The target is small ribosomal subunit protein bS20 from Synechococcus sp.

Target sequence: MANNKSSKKRVEIGERNRLQNKAYKSALRTLMKRCFTACSAYIEAPGDEAKTTLTTSLNAAFSKIDKAVKRGVMHRNAGAHQKSRLSIAVKRAIEPSVS

Starting nanobody, numbered sequentially along the chain: QVQLQESGGGLVQAGGSLRLSCAASGNISNIYYMGWYRQAPGKEREFVAGITRSGKTHYADSVKGRFTISRDNAKNTVYLQMNSLKPEDTAVYYCAVVKYSKYDDPIFIFYWGQGTQVTVSS

Modelled complex:
């Protein structure tokens, strides 16, 4: 009785959430790829413009990871791991001789 | 895992030329990029020139037009032809090799040679 309306609403909410989570993960994958590509570009041609592009793409990916964790699309430990991957790649590109 | 053997450094008068060589050996799969960096006393190590596997080159502004990087993929060797040398080119020159692996952390790994001294006297 009341469960039939509630069950239908839950199915609709569940489907919307699934599609939103898929879009979030796809957008994050794109931002991370952009950041890794910016690392390659900096390694090949170091310079201030390439560094700005790199840091801008890093910040965009970090922001997206933070939002994904806040929304529950991603666990905080997974978010920290992806941030670590990005940070290490960026540091290696900019400061290749850091000991 | 990657060994780098540099050669060709030395003492030269301003306006002179030197040719540096760097041969890579060991686990040379997935070498993405080869290049040269230099470090003068009291300064940070700086990029000089680099070349991709496909042969695309890039140079620091300070050496553009004077230095030429080239690569022999069969020998996994990179060369730096340095012409019109100036006293400010005096530094230890380091060969660098960059490997890419999506499975490693970090994704980009730099390997360095021991360096070769280039001294340009006025």
């Amino acid at each position: 009785m009341a469960n039939n309306k509630s069950s239908k609403k839950r199915v609709e909410i569940g489907e919307r959430n699934r599609l939103q989570n898929k879009a979030y993960k796809s957008a994050l994958r794109t931002l991370m790829k952009r950041c890794f590509t910016a690392c390659s570009a900096y390694i090949e041609a170091p310079g201030d413009e390439a560094k700005t592009t790199l840091t801008t793409s890093l910040n965009a990916a970090f922001s997206k990871i933070d939002k994904a964790v806040k929304r529950g699309v991603m666990h905080r430990n997974a978010g920290a791991h992806q941030k670590s991957r990005l940070s290490i790649a960026v540091k290696r590109a900019i400061e290749p001789s850091v000991s | 895992q990657v060994q780098l053997q540099e050669s060709g450094g030395g003492l030269v008068q301003a306006g002179g030329s030197l040719r540096l060589s760097c041969a890579a050996s060991g686990n040379i799969s997935n070498i993405y990029y080869m290049g040269w960096y230099r470090q003068a006393p009291g300064k940070e190590r700086e990029f000089v020139a680099g070349i991709t596997r496909s042969g695309k080159t890039h140079y620091a502004d300070s050496v553009k037009g004077r230095f030429t990087i080239s690569r022999d993929n069969a020998k996994n060797t990179v060369y730096l032809q340095m012409n019109s040398l100036k006293p400010e080119d005096t530094a230890v020159y380091y060969c660098a090799v960059v490997k890419y692996s999506k499975y490693d952390d970090p994704i980009f790994i730099f390997y360095w040679g021991q360096g070769t001294q280039v001294t340009v006297s006025s």

All structures and binding changes here are predictions from a computational model, not experimental observations.

Round 1. Next to the starting template, the Ile107Asn/Phe108Leu variant is predicted to bind worse. In the template's CDR3, Ile107 rests on target Phe36, and Phe108 covers target Cys39, Ser40 and Ile43. The variant cannot be placed reliably, but a polar amide and a smaller side chain plausibly cover this largely nonpolar helix face less well.

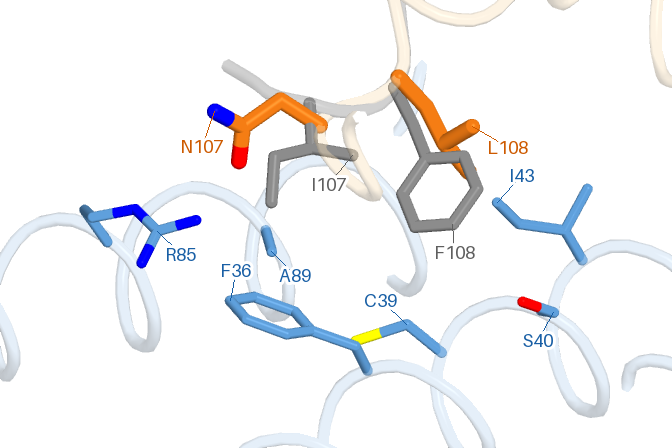
Ile107Asn/Phe108Leu overlaid on the template's pose near target Phe36, Cys39, Ser40 and Ile43, with old side chains gray, new ones orange and target residues blue. Each close-up shows one of several predicted models, with close polar atoms joined by dashes; a bond that most other predictions lack is treated as absent in the text.

Round 2. Following Phe110Val, predicted affinity decreases relative to the template. The CDR3 ring of Phe110 spans target Ile43 and Pro96. The variant's pose is uncertain, though valine is probably too short to reach both.

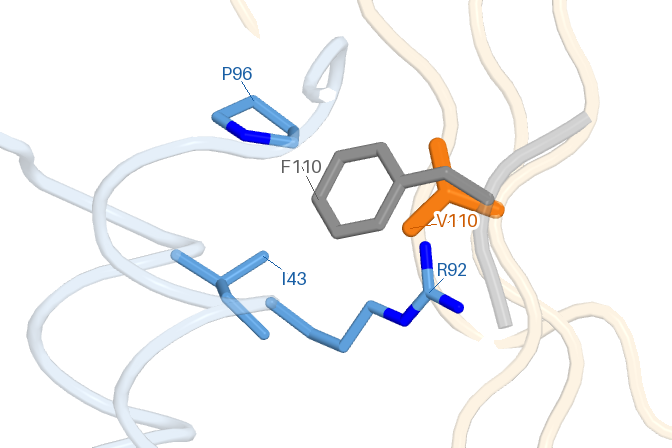
Phe110Val overlaid on the template's pose, with target Ile43, Arg92 and Pro96.

Round 3. The Ile107Met/Phe108Ile form is modelled to grip the target less tightly. Both positions stay hydrophobic, yet no dependable pose replaces the template's contacts around target Phe36 and Ile43. Nonpolar character alone seems insufficient, though either edit could be responsible.

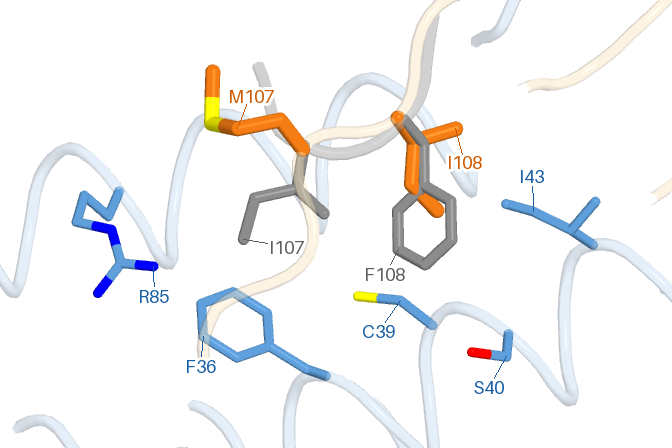
Ile107Met/Phe108Ile overlaid on the template's pose near target Phe36, Cys39, Ser40 and Ile43.

Round 4. Against the template, His58Phe likely loses on predicted binding. His58, in CDR2, lies against Ala45 in a target loop, and the variant's placement is unresolved. Phenylalanine cannot hydrogen-bond through its side chain, which may matter beside exposed loop backbone.

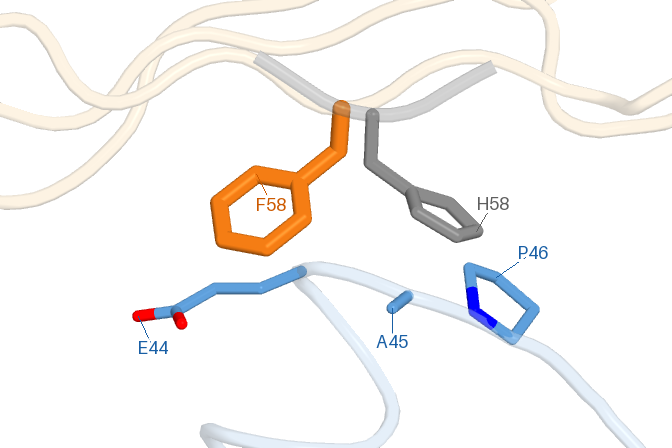
His58Phe beside target Glu44, Ala45 and Pro46.

Round 5. According to the model, Lys56Thr/Phe110Gly decreases binding. Lys56 of CDR2 has no lasting target contact, whereas glycine at 110 removes the ring lying on target Ile43 and Pro96. That loss is the likelier cause, but the edits are paired and the new pose is unreliable.

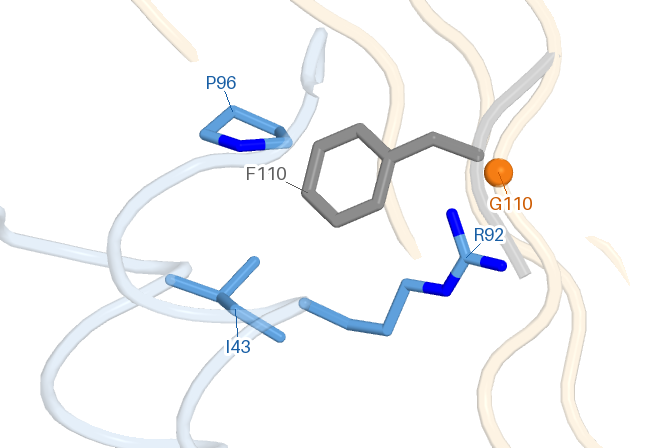
Phe110Gly overlaid on the template's pose, with target Ile43, Arg92 and Pro96.

Round 6. Next to the template, the His58Asn/Ile107Val variant is predicted to bind better. Asn58 keeps the contact with target Ala45 and now also touches target Glu44, hydrogen-bonding to its backbone. Val107 still meets target Phe36, and binder Tyr32 gains contact with target Ser40. A small amide plausibly suits the loop's edge, though neither edit is tested alone. Both enter the template.

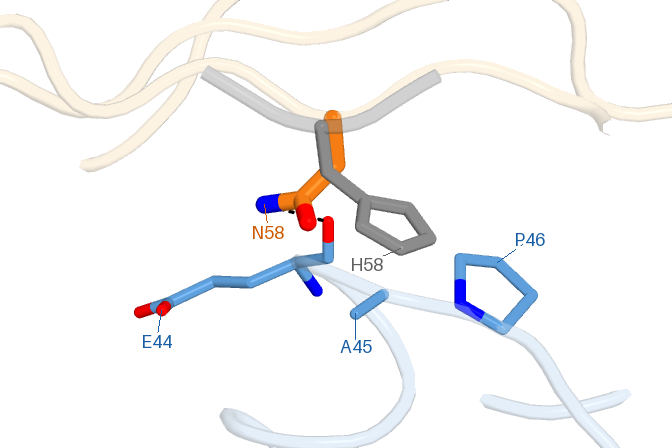
His58Asn beside target Glu44, Ala45 and Pro46.

Round 7. With Tyr32His/Val98Leu, computed affinity falls far below the template's. Tyr32 in CDR1 lies across target Ser40, Ile43 and Glu44, while binder Val98 in CDR3 only grazes that isoleucine. A smaller ring might lose coverage and leucine might crowd its neighbours, but there is no trustworthy pose to check.

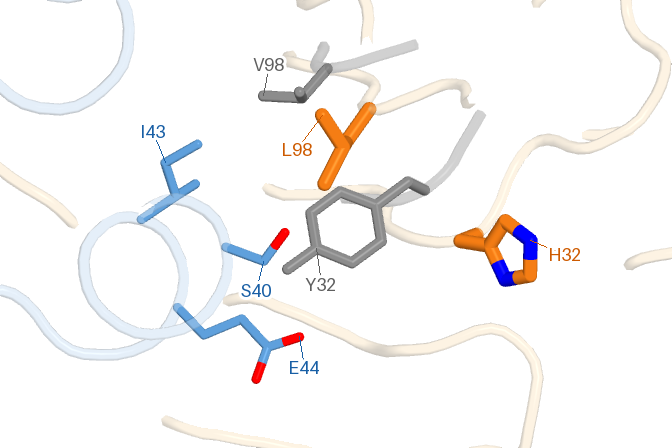
Tyr32His/Val98Leu near target Ser40, Ile43 and Glu44.

Round 8. The Val98Leu/Phe110Leu form is expected to grip the target far less tightly. Both binder positions border target Ile43, and the model cannot settle on a placement once they change. Two large losses now share Val98Leu, which makes it suspect, although this variant also gives up the ring on target Pro96.

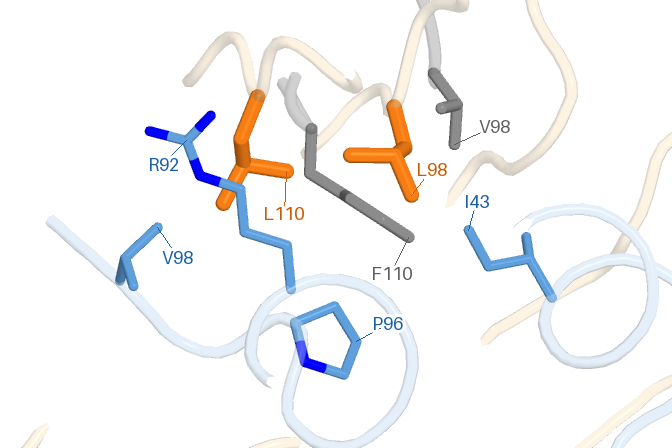
Val98Leu/Phe110Leu with the target's Ile43, Arg92, Pro96 and Val98.

Round 9. Asp105Ala/Ile109Tyr, both in CDR3, likely loses to the template on modelled binding. Asp105 sits against target Arg85, which alanine only brushes. Tyr109 makes as little contact with target Arg92 as isoleucine does, and binder Val107 leaves target Phe36. Removing an acid beside an arginine may contribute, with nothing evident gained from the tyrosine.

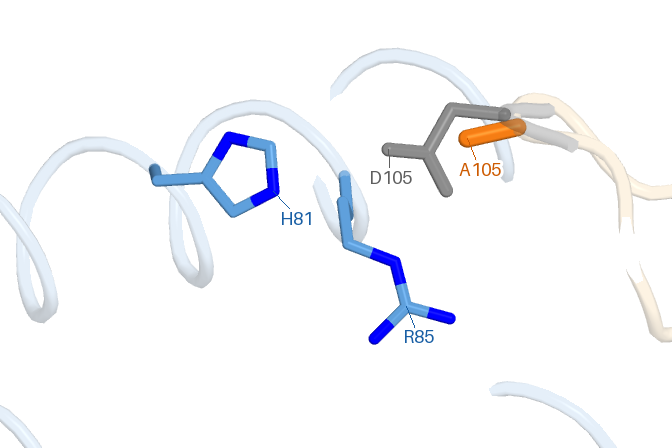
Asp105Ala near target His81 and Arg85.

Round 10. The model predicts that Tyr33Phe increases binding. Either CDR1 ring lies on target Ile43 and Glu44, so the contacts do not explain the gain. The starting design's hydrogen bonding from Tyr33 to the target backbone is already absent in this template, so the edit may remove a hydroxyl that lacks a partner. Phe33 is carried forward.

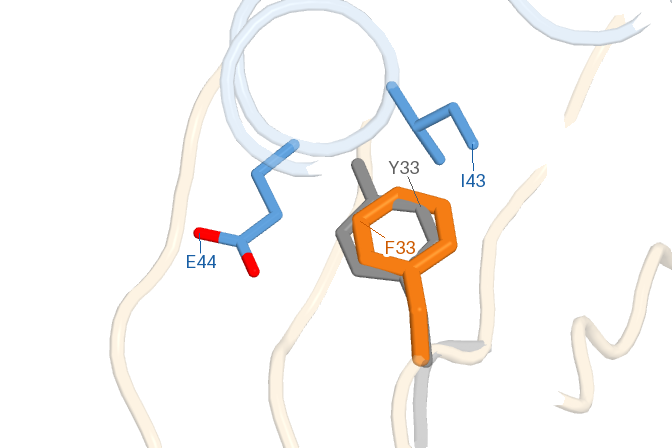
Tyr33Phe against target Ile43 and Glu44.

Round 11. Compared with the template, the Thr52Arg/Phe110Trp variant is predicted to bind worse. In CDR2, Arg52 adds a salt bridge to target Glu44, which threonine simply touches. Trp110 keeps the contacts with target Ile43, Arg92 and Pro96 and hydrogen-bonds to the Arg92 backbone, while binder Asp104 gains a backbone hydrogen bond with target Arg85. These additions leave the loss unexplained, although accommodating larger side chains may carry a cost.

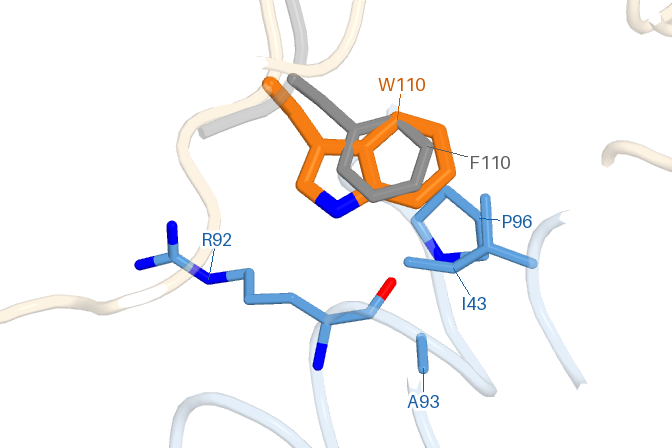
Phe110Trp among target Ile43, Arg92, Ala93 and Pro96.

Round 12. Predicted affinity decreases following Ser101Asp. Neither residue at this CDR3 position holds a steady target contact, so the effect appears indirect. Binder Tyr32 gains hydrogen bonds to target Ser40 and Glu44, but binder Val98 leaves target Ile43, and binder Pro106 moves from target Arg92 to Phe36. The backbone hydrogen bond between binder Lys102 and target Arg85 also disappears, suggesting that the new charge shifts the loop.

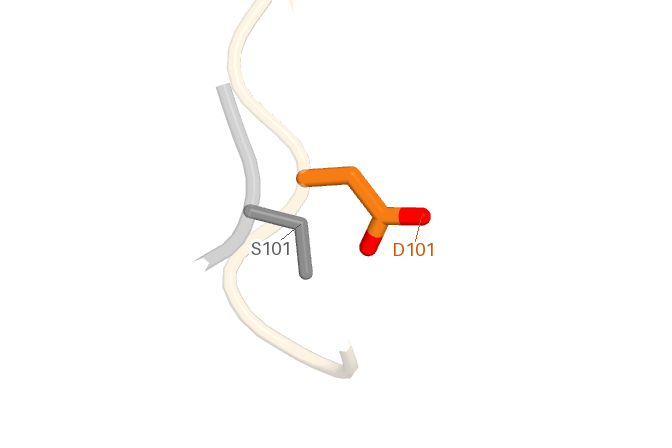
Ser101Asp, with no target residue close enough to be drawn.

Round 13. The Tyr100Lys form is computed to hold the target less tightly. Tyr100 in CDR3 only skims target Phe36, and lysine instead hydrogen-bonds to target Ser40. Binder Pro106 and Lys102 change as in round 12, while in the framework Tyr37 loses target Pro96 and Trp112 gains target Ser97. The tyrosine may help support the loop's shape.

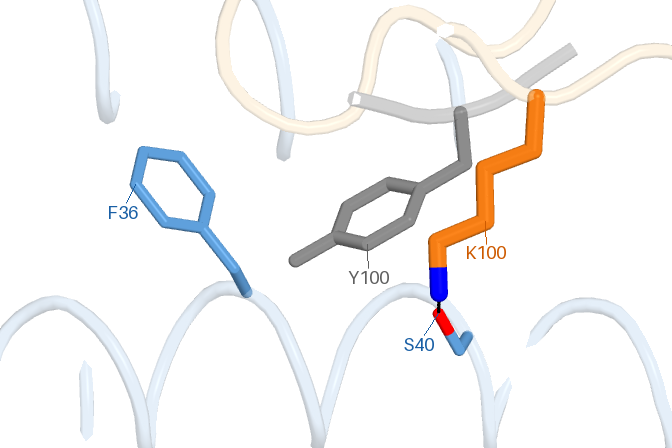
Tyr100Lys near target Phe36 and Ser40.

Round 14. Against the template, Phe33Met/Thr52Arg likely loses on predicted binding. Met33 retains target Ile43 but drops the ring's contact with target Glu44, to which Arg52 again forms a salt bridge. CDR3 also rearranges, losing the Lys102 bond to target Arg85 and replacing Val107 on target Phe36 with Asp105 and Pro106. The salt bridge apparently cannot offset these changes.

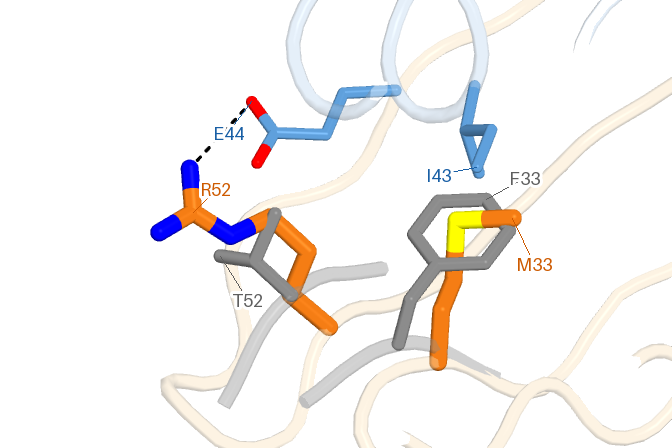
Phe33Met/Thr52Arg beside target Ile43 and Glu44.

Round 15. According to the model, Pro106Asn decreases binding. Pro106 in CDR3 rests on target Arg92, whereas asparagine lies on target Phe36, which binder Val107 vacates. Binder Asp104 gains a salt bridge with target Arg85 as Lys102 loses its bond there, and binder Phe108 trades target Ser40 for Arg92. Without proline's constraint, the loop seems to settle less favorably in this sequence context.

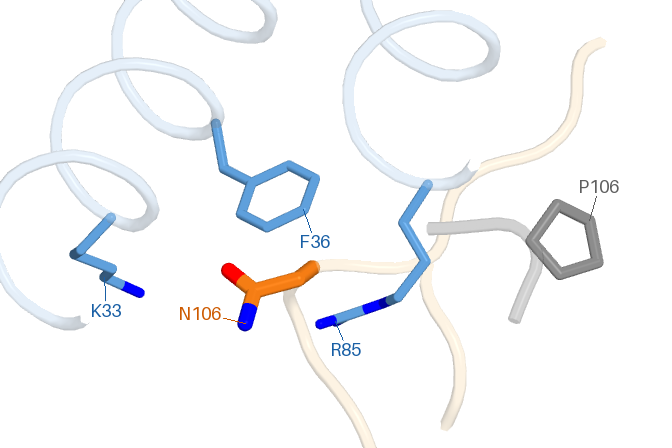
Pro106Asn, with the template overlaid on the new pose, near target Lys33, Phe36 and Arg85.

Round 16. Next to the template, the Thr52Arg/Pro106Asn variant is predicted to bind far worse. The edits replace residues touching target Glu44 and Arg92, and no credible pose emerges. The loss exceeds that of Pro106Asn alone, which points to Arg52 as a burden here.

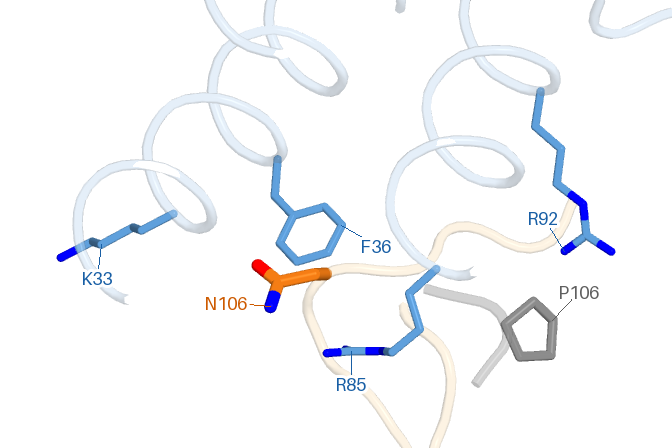
Pro106Asn overlaid on the template's pose, with target Lys33, Phe36, Arg85 and Arg92.

Round 17. Following Tyr32Gln/Phe108Tyr, modelled affinity drops below the template's. Gln32 keeps none of tyrosine's steady contacts. Phe108 touches target Cys39, Ser40, Ile43 and Ala89 and makes a backbone hydrogen bond with target Arg92, but Tyr108 retains only Ile43. Binder Asn58 and Lys102 lose their hydrogen bonds too. The added hydroxyl may fit this nonpolar patch poorly, though its effect cannot be separated from that of Gln32.

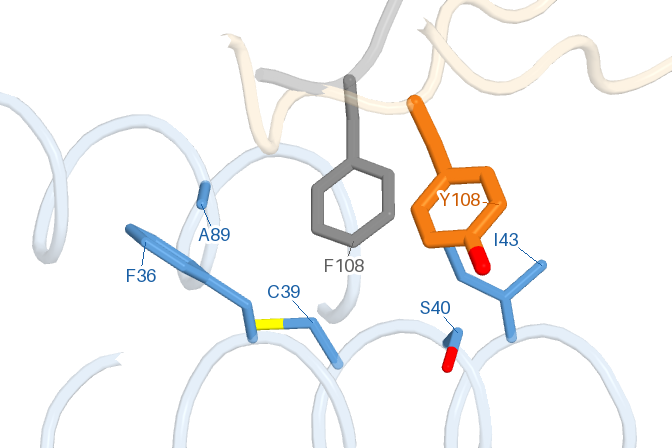
Phe108Tyr among target Phe36, Cys39, Ser40, Ile43 and Ala89.

Round 18. The Pro106Asn/Ile109Thr form is predicted to grip the target more tightly. Asn106 gives up target Arg92 and just brushes target Ile88, while Thr109 drops isoleucine's faint contact with that arginine. Binder Phe108 loses its backbone bond with target Arg92 but reaches target Phe36, and binder Asp104 gains a backbone hydrogen bond with target Arg85. Since Pro106Asn alone loses, Thr109 makes the difference in this background, perhaps by letting CDR3 reseat. Both edits are kept.

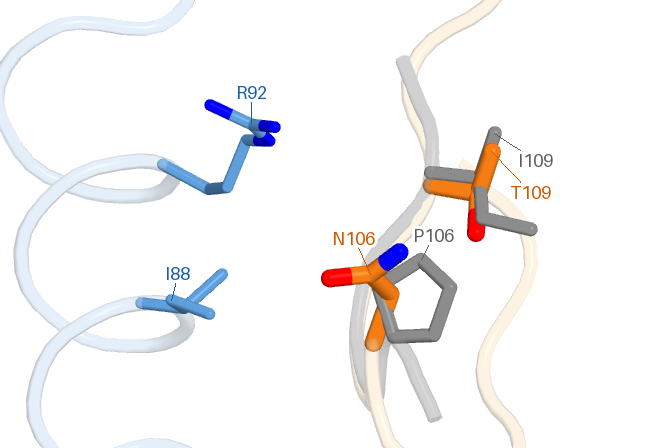
Pro106Asn/Ile109Thr near target Ile88 and Arg92.

The best design carries Tyr33Phe/His58Asn/Pro106Asn/Ile107Val/Ile109Thr. It is predicted to bind far better than the starting nanobody, with moderate confidence in the modelled interface.

Final sequence: QVQLQESGGGLVQAGGSLRLSCAASGNISNIYFMGWYRQAPGKEREFVAGITRSGKTNYADSVKGRFTISRDNAKNTVYLQMNSLKPEDTAVYYCAVVKYSKYDDNVFTFYWGQGTQVTVSS

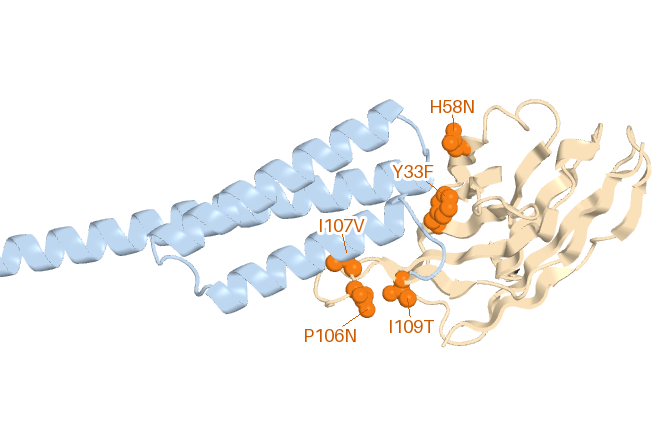
The final complex, with the target pale blue, the binder pale orange and side chains that differ from the start as orange spheres.

For this target, the predictions favor a hydrophobic centre built around its Ile43. Binder Phe108 covers target Phe36, Cys39, Ser40, Ile43 and Ala89, and binder Phe110 links target Ile43 to Arg92 and Pro96. Every variant replacing either ring fares worse, although most carry a second edit. Binder Tyr32 and Phe33 supply aromatic packing at target Glu44, while compact valines at binder positions 98 and 107 meet target Ile43 and Phe36. In the framework, Tyr37 and Trp112 rest on target Pro96, and Phe47 on target Pro46.

At the rim, the model prefers small polar side chains: binder Thr52 beside target Glu44, Asn58 bonded to that residue's backbone, and Asp105 bonded to target His81. Binder Lys102 and Asp104 hold target Arg85 through backbone hydrogen bonds. Asn106 is favored only alongside Thr109.

The predictions argue against phenylalanine at binder position 58, aspartate at 101 and lysine at 100, and, from paired edits, against leucine at 98 and arginine at 52. An added salt bridge or hydrogen bond does not by itself raise predicted affinity, and even residues that make little target contact appear to matter through the way they position CDR3.